Minibinder variants against the gluconate utilization system Gnt-I transcriptional repressor

The starting design is a 90-residue minibinder that pairs its first strand with a strand of the target, the Gnt-I transcriptional repressor from Gammaproteobacteria. Its first helix lies against a target helix, and the loop between the two binder elements reaches into a polar patch. All structures and binding effects here are computed estimates that only experiments could confirm.

Target sequence: MIEVAGIPVVELMDSRSPCLDIAVGFDNFEAARQMTAAIIARGHRHVAYLGARLDERTIIKQKGYEQAMLDAGMTPYSVMVEQSSSYSSGIELMRQARREYPQLDGIFCTNDDLAVGAAFECQRLGLKIPDDMAIAGFHGHDIGQVMEPRLASVLTPRERMGRIGAERLLARIRGEAITPKMLDLGFTLSPGGINLN

Starting binder sequence: GDPLERSVFVAALFAAERLANDDDDFDGDRKIRLAVFPRPAEDIEVDRPGRFQYRNDDYSLDETPFDDNALLLRFRDRDGQEFAGIIEFV

Structure prediction before any mutation:
Amino acid sequence: MIEVAGIPVVELMDSRSPCLDIAVGFDNFEAARQMTAAIIARGHRHVAYLGARLDERTIIKQKGYEQAMLDAGMTPYSVMVEQSSSYSSGIELMRQARREYPQLDGIFCTNDDLAVGAAFECQRLGLKIPDDMAIAGFHGHDIGQVMEPRLASVLTPRERMGRIGAERLLARIRGEAITPKMLDLGFTLSPGGINLN
Amino acid sequence: GDPLERSVFVAALFAAERLANDDDDFDGDRKIRLAVFPRPAEDIEVDRPGRFQYRNDDYSLDETPFDDNALLLRFRDRDGQEFAGIIEFV
């Protein structure tokens, strides 16, 4: 729809894949790779990826997770559903992952909704986070930052990204050349209940 | 700033809020494309009735589903100037 209109457009949330016009985002592959590597560095050796919806960014994050696992000589394992993320789907994905992979001691989730759901399932079972099961999500939603133990997550600069995206889109509408076309704002790893030294 | 600048800024902040929202249809895992039409919103037709999504002393924002993966945004500032934007999820 927007593509055929031929008007200026800004894409948000990804700075590495090709874009229609201009983009403001971050490196989803590298964020997922680094968070998975942090779980592994803590000593967890049986780490799975939990995903929902097969959109482009979820697949890119899966690839980052897989790279960290391969770099560490470990076998990747993913559990995916076609529905959107929710706390409920996080619970179900956690249950499925534990049934299929009983040695599981860590998970990286495509987002905080799945991670919060997985954490609730672990708490119901009396599993300690992170010692029995390391859990990390993505985006840094407030619920994860106030829960106990605090959820490990990739903090994404959503407000800055929207503000800078608007400024660049406006400049583009006014006929200004935008350089670089794809702007990377980075990300931060929040350790939650794990130490990411 | 001018009404177009304010409209683009509000649309971008709304897009950022949708990225953070727990809404099943528009969670933060998809890319977002944002465009703002440089003409008044009255020139833009929609197939569905609009809904007010947000309002304060300075502006109101209305969100209307445009199709399965897109939202039409209408911004009205306190001076009554309207602009429209599209958020597309990819």

Binder Ile32 and Leu34 form backbone hydrogen bonds with target Leu12 and Val10, while binder Lys31 and Arg33 both form salt bridges with target Glu11. On the binder helix, Val8 rests against target Leu169 and Leu170. Each variant is compared with the reference, the best design so far.

1. K31R with E88R ranks lower than the starting design. In the reference, Lys31 bridges to target Glu11 and Glu56, and Glu88 hydrogen-bonds to the backbone of target Met1. Arginine keeps the charge at 31 in a bulkier group and reverses it at 88. The variant cannot be placed reliably on the target, so which change matters is unclear.

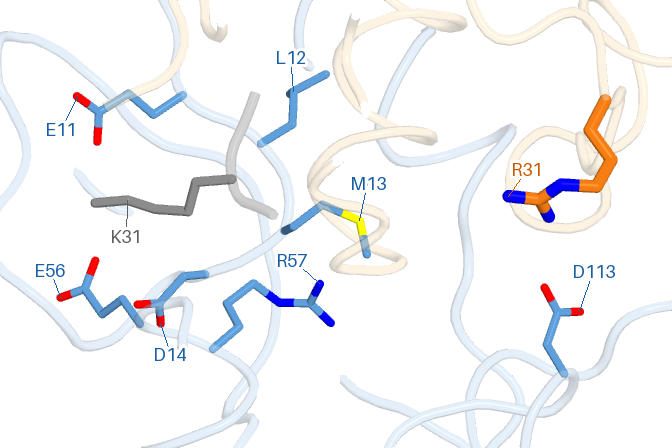
K31R, overlaid on the earlier design's pose near target Glu11, Glu56 and Arg57, with the old side chain gray, the new one orange and target residues blue. In every panel, a dashed line is a polar contact in that particular model; a bond that most other predictions lack is treated as absent in the text.

2. K31W with I32Y is predicted to weaken binding greatly. Tryptophan cannot replace the salt bridges of Lys31, and two large rings may crowd the spot where binder Ile32 pairs with target Leu12. No dependable bound structure is available to test this inference.

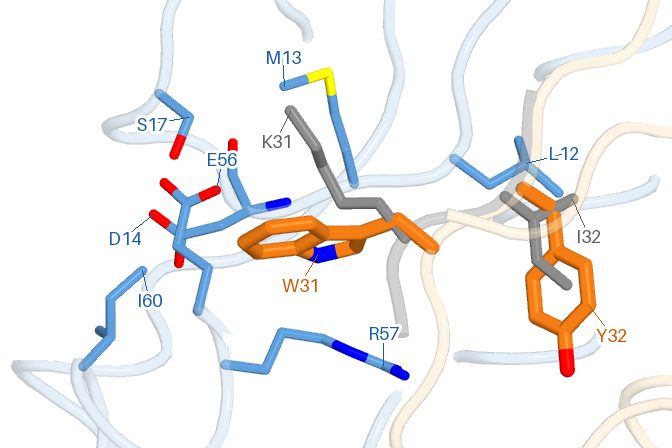
K31W and I32Y beside target Leu12, Asp14, Glu56 and Arg57.

3. E5V, F66I and E88Q together rank about level with the reference, which is retained. Val5 only grazes target Leu170, where Glu5 rested, while Ile66 takes over the contact with target Met1. Gln88 loses the hydrogen bond to that methionine's backbone, but binder Arg33 gains a salt bridge to target Glu3 and binder Ile32 settles against target Leu12. The losses may be minor, or offset by these gains.

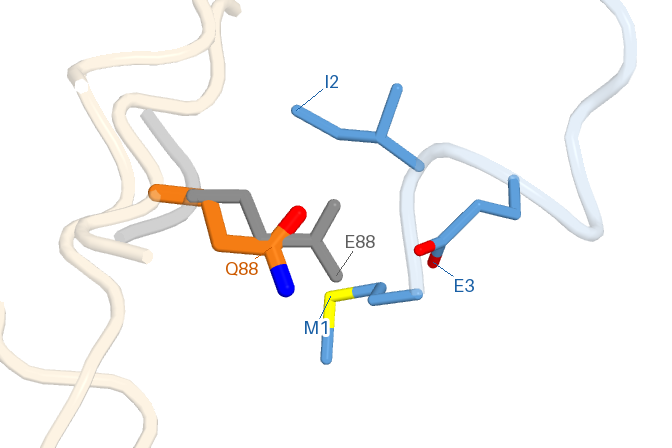
E88Q beside target Met1, Ile2 and Glu3.

4. With R30D and R33H, predicted binding is weaker. Arg30 sits near the like-charged target Arg53, so aspartate should suit that position. Arg33, however, lies along target Val9 and Leu20 and bridges to target Glu11, which a shorter, mostly neutral histidine would struggle to do. R33H is the likelier cause, although the variant's placement is uncertain.

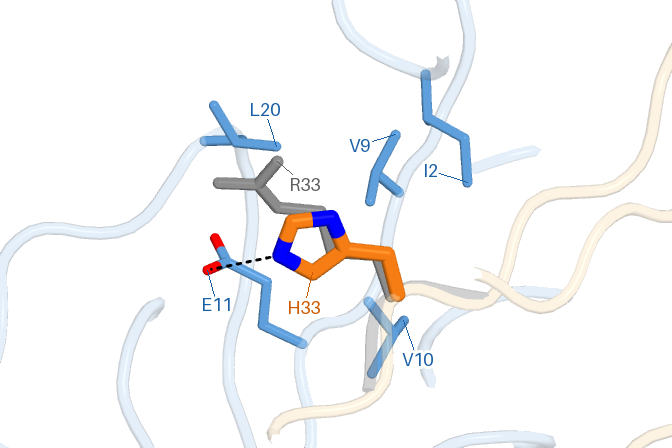
R33H near target Val9, Glu11 and Leu20.

5. The variant carrying G28W, K31R and P38M ranks far worse. The backbone of Gly28 hydrogen-bonds to target Arg57 and His139, and tryptophan may not fit that loop geometry. The salt-bridging Lys31 is also replaced again, whereas Pro38 has no lasting target contact to lose. No reliable complex emerges, and the effects cannot be separated.

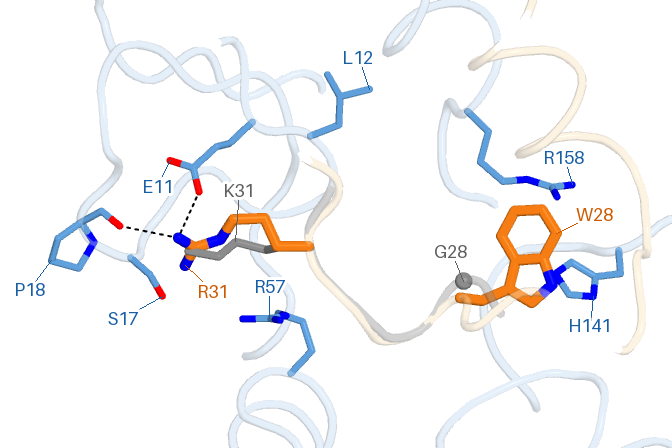
K31R and G28W with target Glu11, Arg57, His141 and Arg158.

6. A12G, R30D and A84V rank higher together and become the new reference. Asp30 turns the like-charge encounter with target Arg53 into a salt bridge, a plausible though unisolated source of the gain, which also points toward R33H as the problem in variant 4. Gly12 has less contact with target Ala166 than alanine had, and Val84 stays off the interface. Binder Phe9 and Leu19 gain contacts with target Glu167 and Leu12 respectively, while binder Lys31 loses its bridge to target Glu56.

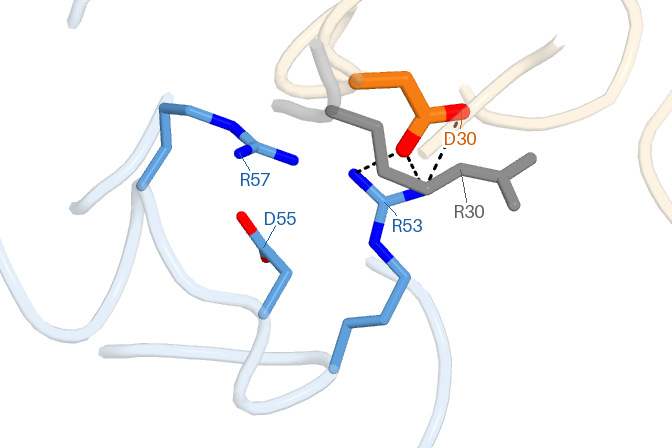
R30D with target Arg53, Asp55 and Arg57.

7. D27E leaves predicted binding essentially unchanged and is not kept. Asp27 forms a salt bridge with target Arg53 and a hydrogen bond with target Ser85. The longer glutamate instead lies against target Arg53, Ser84 and Ser85 and bonds to the backbone of the last, apparently an even trade.

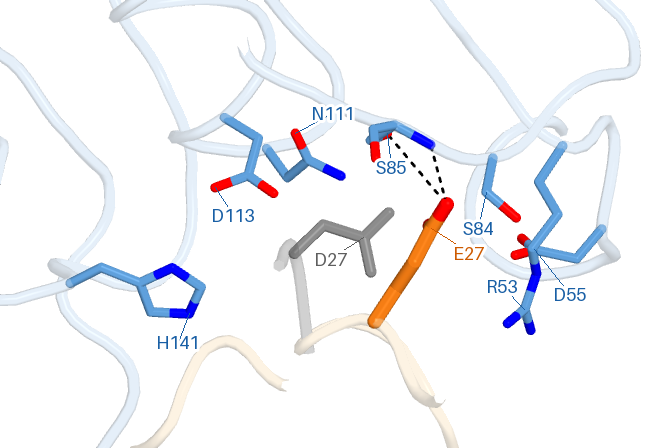
D27E beside target Arg53, Ser84 and Ser85.

8. Combining R33K with F37M gives a variant that ranks far lower. Lysine keeps the charge of Arg33 but lacks its broad guanidinium group for engaging target Glu11. Methionine replaces the flat ring that Phe37 sets against target Ile7. Shape may matter at either site, but the variant has no trustworthy bound arrangement to inspect.

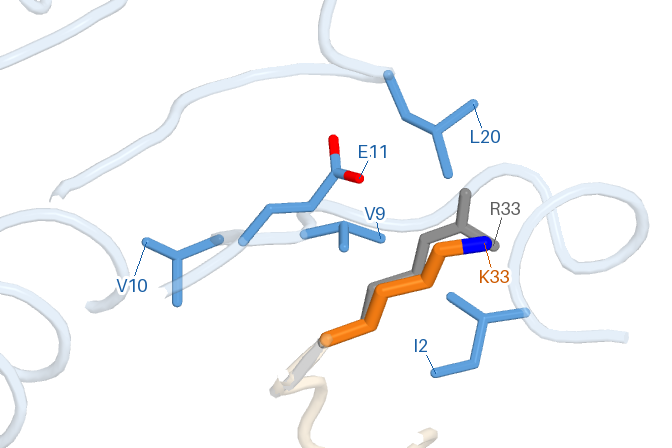
R33K near target Val9, Glu11 and Leu20.

9. F9L, F37R and F66L are together predicted to weaken binding. Leu9 only brushes target Ala166 and Glu167, where Phe9 made fuller contact, and Arg37 largely gives up target Ile7. Leu66 still meets target Met1. Reduced nonpolar packing probably outweighs the additions elsewhere, which include a hydrogen bond from binder Asp22 to target His141.

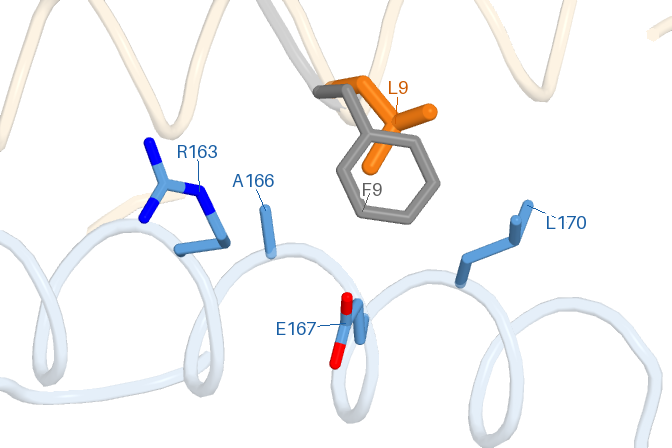
F9L facing target Ala166, Glu167 and Leu170.

10. Predicted binding is much weaker with D30Q, K31V and F37M. The mutations remove the charges that pair with target Arg53 and Glu11, along with the ring against target Ile7. Any of these losses could contribute, and how the variant would sit remains unresolved.

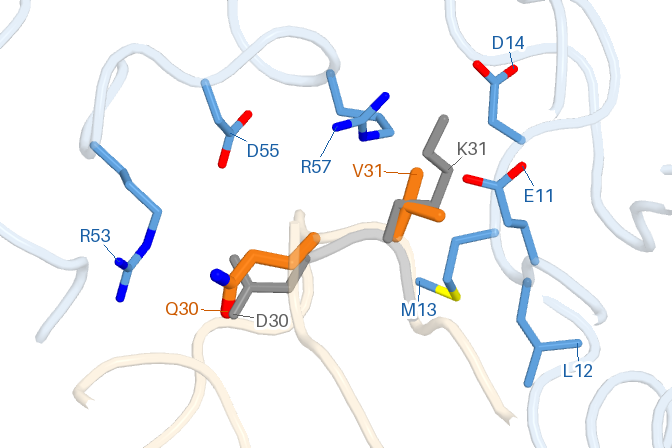
K31V and D30Q with target Glu11, Arg53 and Arg57.

11. S7A alone ranks better and is carried forward. Neither serine nor alanine here makes a persistent target contact, so the contacts do not explain the gain. Alanine favors helical structure more than serine does and may steady the binder's first helix.

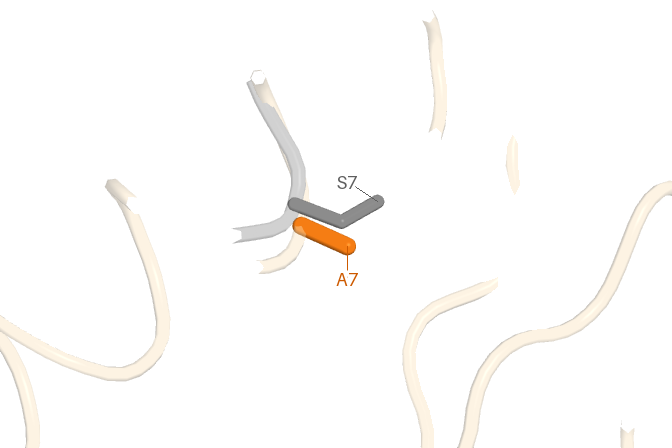
S7A, with no target residue close enough to be drawn.

12. L34I with E88M ranks much worse. Ile34 retains the backbone pairing with target Val10 and the side-chain contacts with target Val10 and Leu169. Met88 leaves the interface, where Glu88 bonded to the backbone of target Met1 and Ile2. Since variant 3 tolerates a similar loss of hydrogen bonding, that alone may not explain the drop; the beta-branched isoleucine could also fit less well.

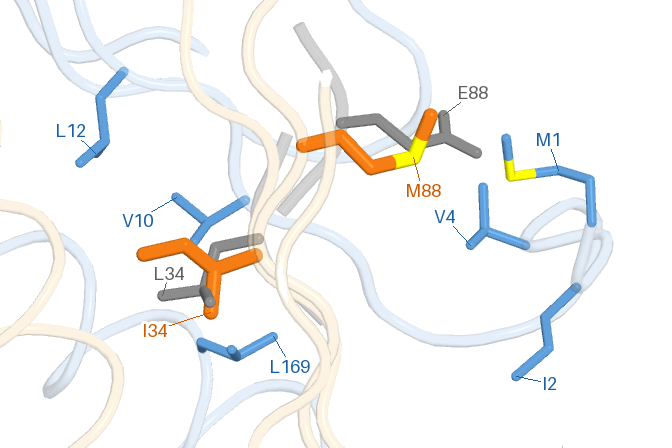
L34I and E88M with target Met1, Ile2, Val10 and Leu169.

13. A16S with A20E is predicted to strengthen binding, and both join the reference. The two alanines only skim the surface around target Arg158. Ser16 now hydrogen-bonds to the backbone of target Arg158 and Glu159, while Glu20 forms a salt bridge with the former and bonds to the backbone of the latter. Binder Asp29 also gains contact with target Thr110 and Asn111. Both new side chains appear to satisfy polar groups that alanine cannot, though their separate contributions are unknown.

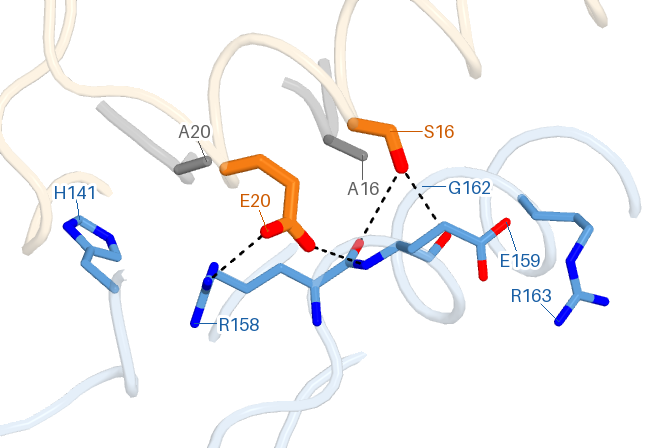
A16S and A20E beside target His141, Arg158 and Glu159.

14. With G1M, A41P and E88R, the design ranks lower. Binder positions 1 and 41 have no stable target contact before or after. Arg88 stays against target Ile2 but loses the bond to the backbone of target Met1. Farther away, the salt bridge from binder Glu20 to target Arg158 disappears, as do hydrogen bonds from binder Ser16 and Gly28 to target Glu159 and His139. This suggests a shift across the interface that cannot be assigned to one mutation.

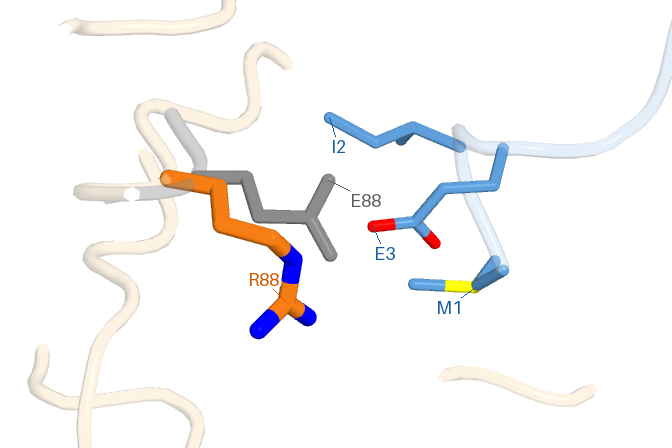
E88R beside target Met1, Ile2 and Glu3.

15. L19M with F37A makes predicted binding far weaker. Met19 preserves the contacts of leucine with target Leu12, Met13, Arg158 and Met161, and its backbone adds a bond to target His141. Ala37 scarcely reaches target Ile7, whereas Phe37 covered both that residue and target Ala5. Loss of the ring is the likelier cause, consistent with variants 8, 9 and 10, although Phe37 is never mutated alone.

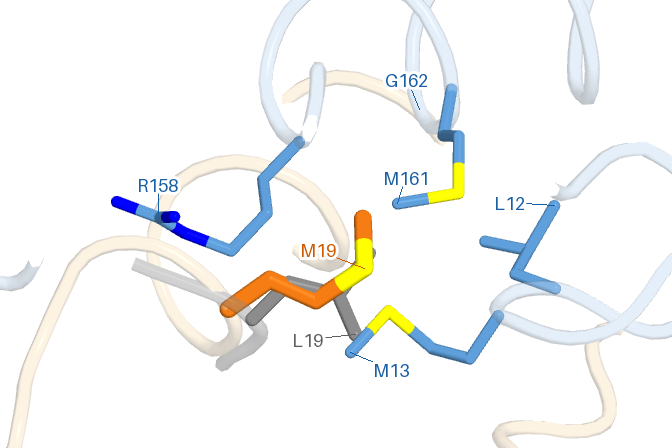
L19M among target Leu12, Met13, Arg158 and Met161.

The best design overall is variant 13, which carries S7A, A12G, A16S, A20E, R30D and A84V. It ranks far higher than the starting design, and its interface is predicted with moderate confidence.

Final binder sequence: GDPLERAVFVAGLFASERLENDDDDFDGDDKIRLAVFPRPAEDIEVDRPGRFQYRNDDYSLDETPFDDNALLLRFRDRDGQEFVGIIEFV

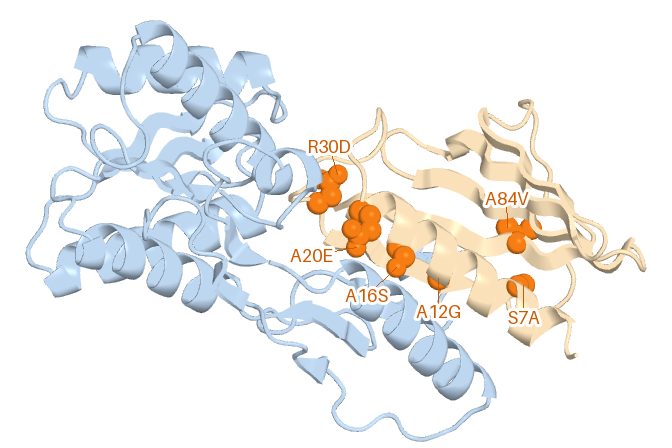
The final complex, with the target pale blue, the binder pale orange and side chains that differ from the start as orange spheres.

The predictions favor a binder whose Ile32 and Leu34 pair with the target strand, with Lys31 and Arg33 engaging target Glu11. Nonpolar side chains flank this pairing: binder Phe37 on target Ala5 and Ile7, binder Leu19 by target Met13 and Met161, and binder Val8 on target Leu169 and Leu170. Acidic residues at binder positions 20, 29 and 30 complement target Arg158, Lys61 and Arg53 respectively. The favored binder also has a small hydrogen-bonding side chain at 16, alanine at 7 and glycine at 28.

The changes to avoid, mostly inferred from combined mutations, are replacing binder Lys31 or Arg33 even with the same charge, removing the ring at 37, adding bulk at 28 and placing a positive charge at 30. Binder Leu34 and Glu88 are safest kept, although glutamine at 88 is tolerated in one combination.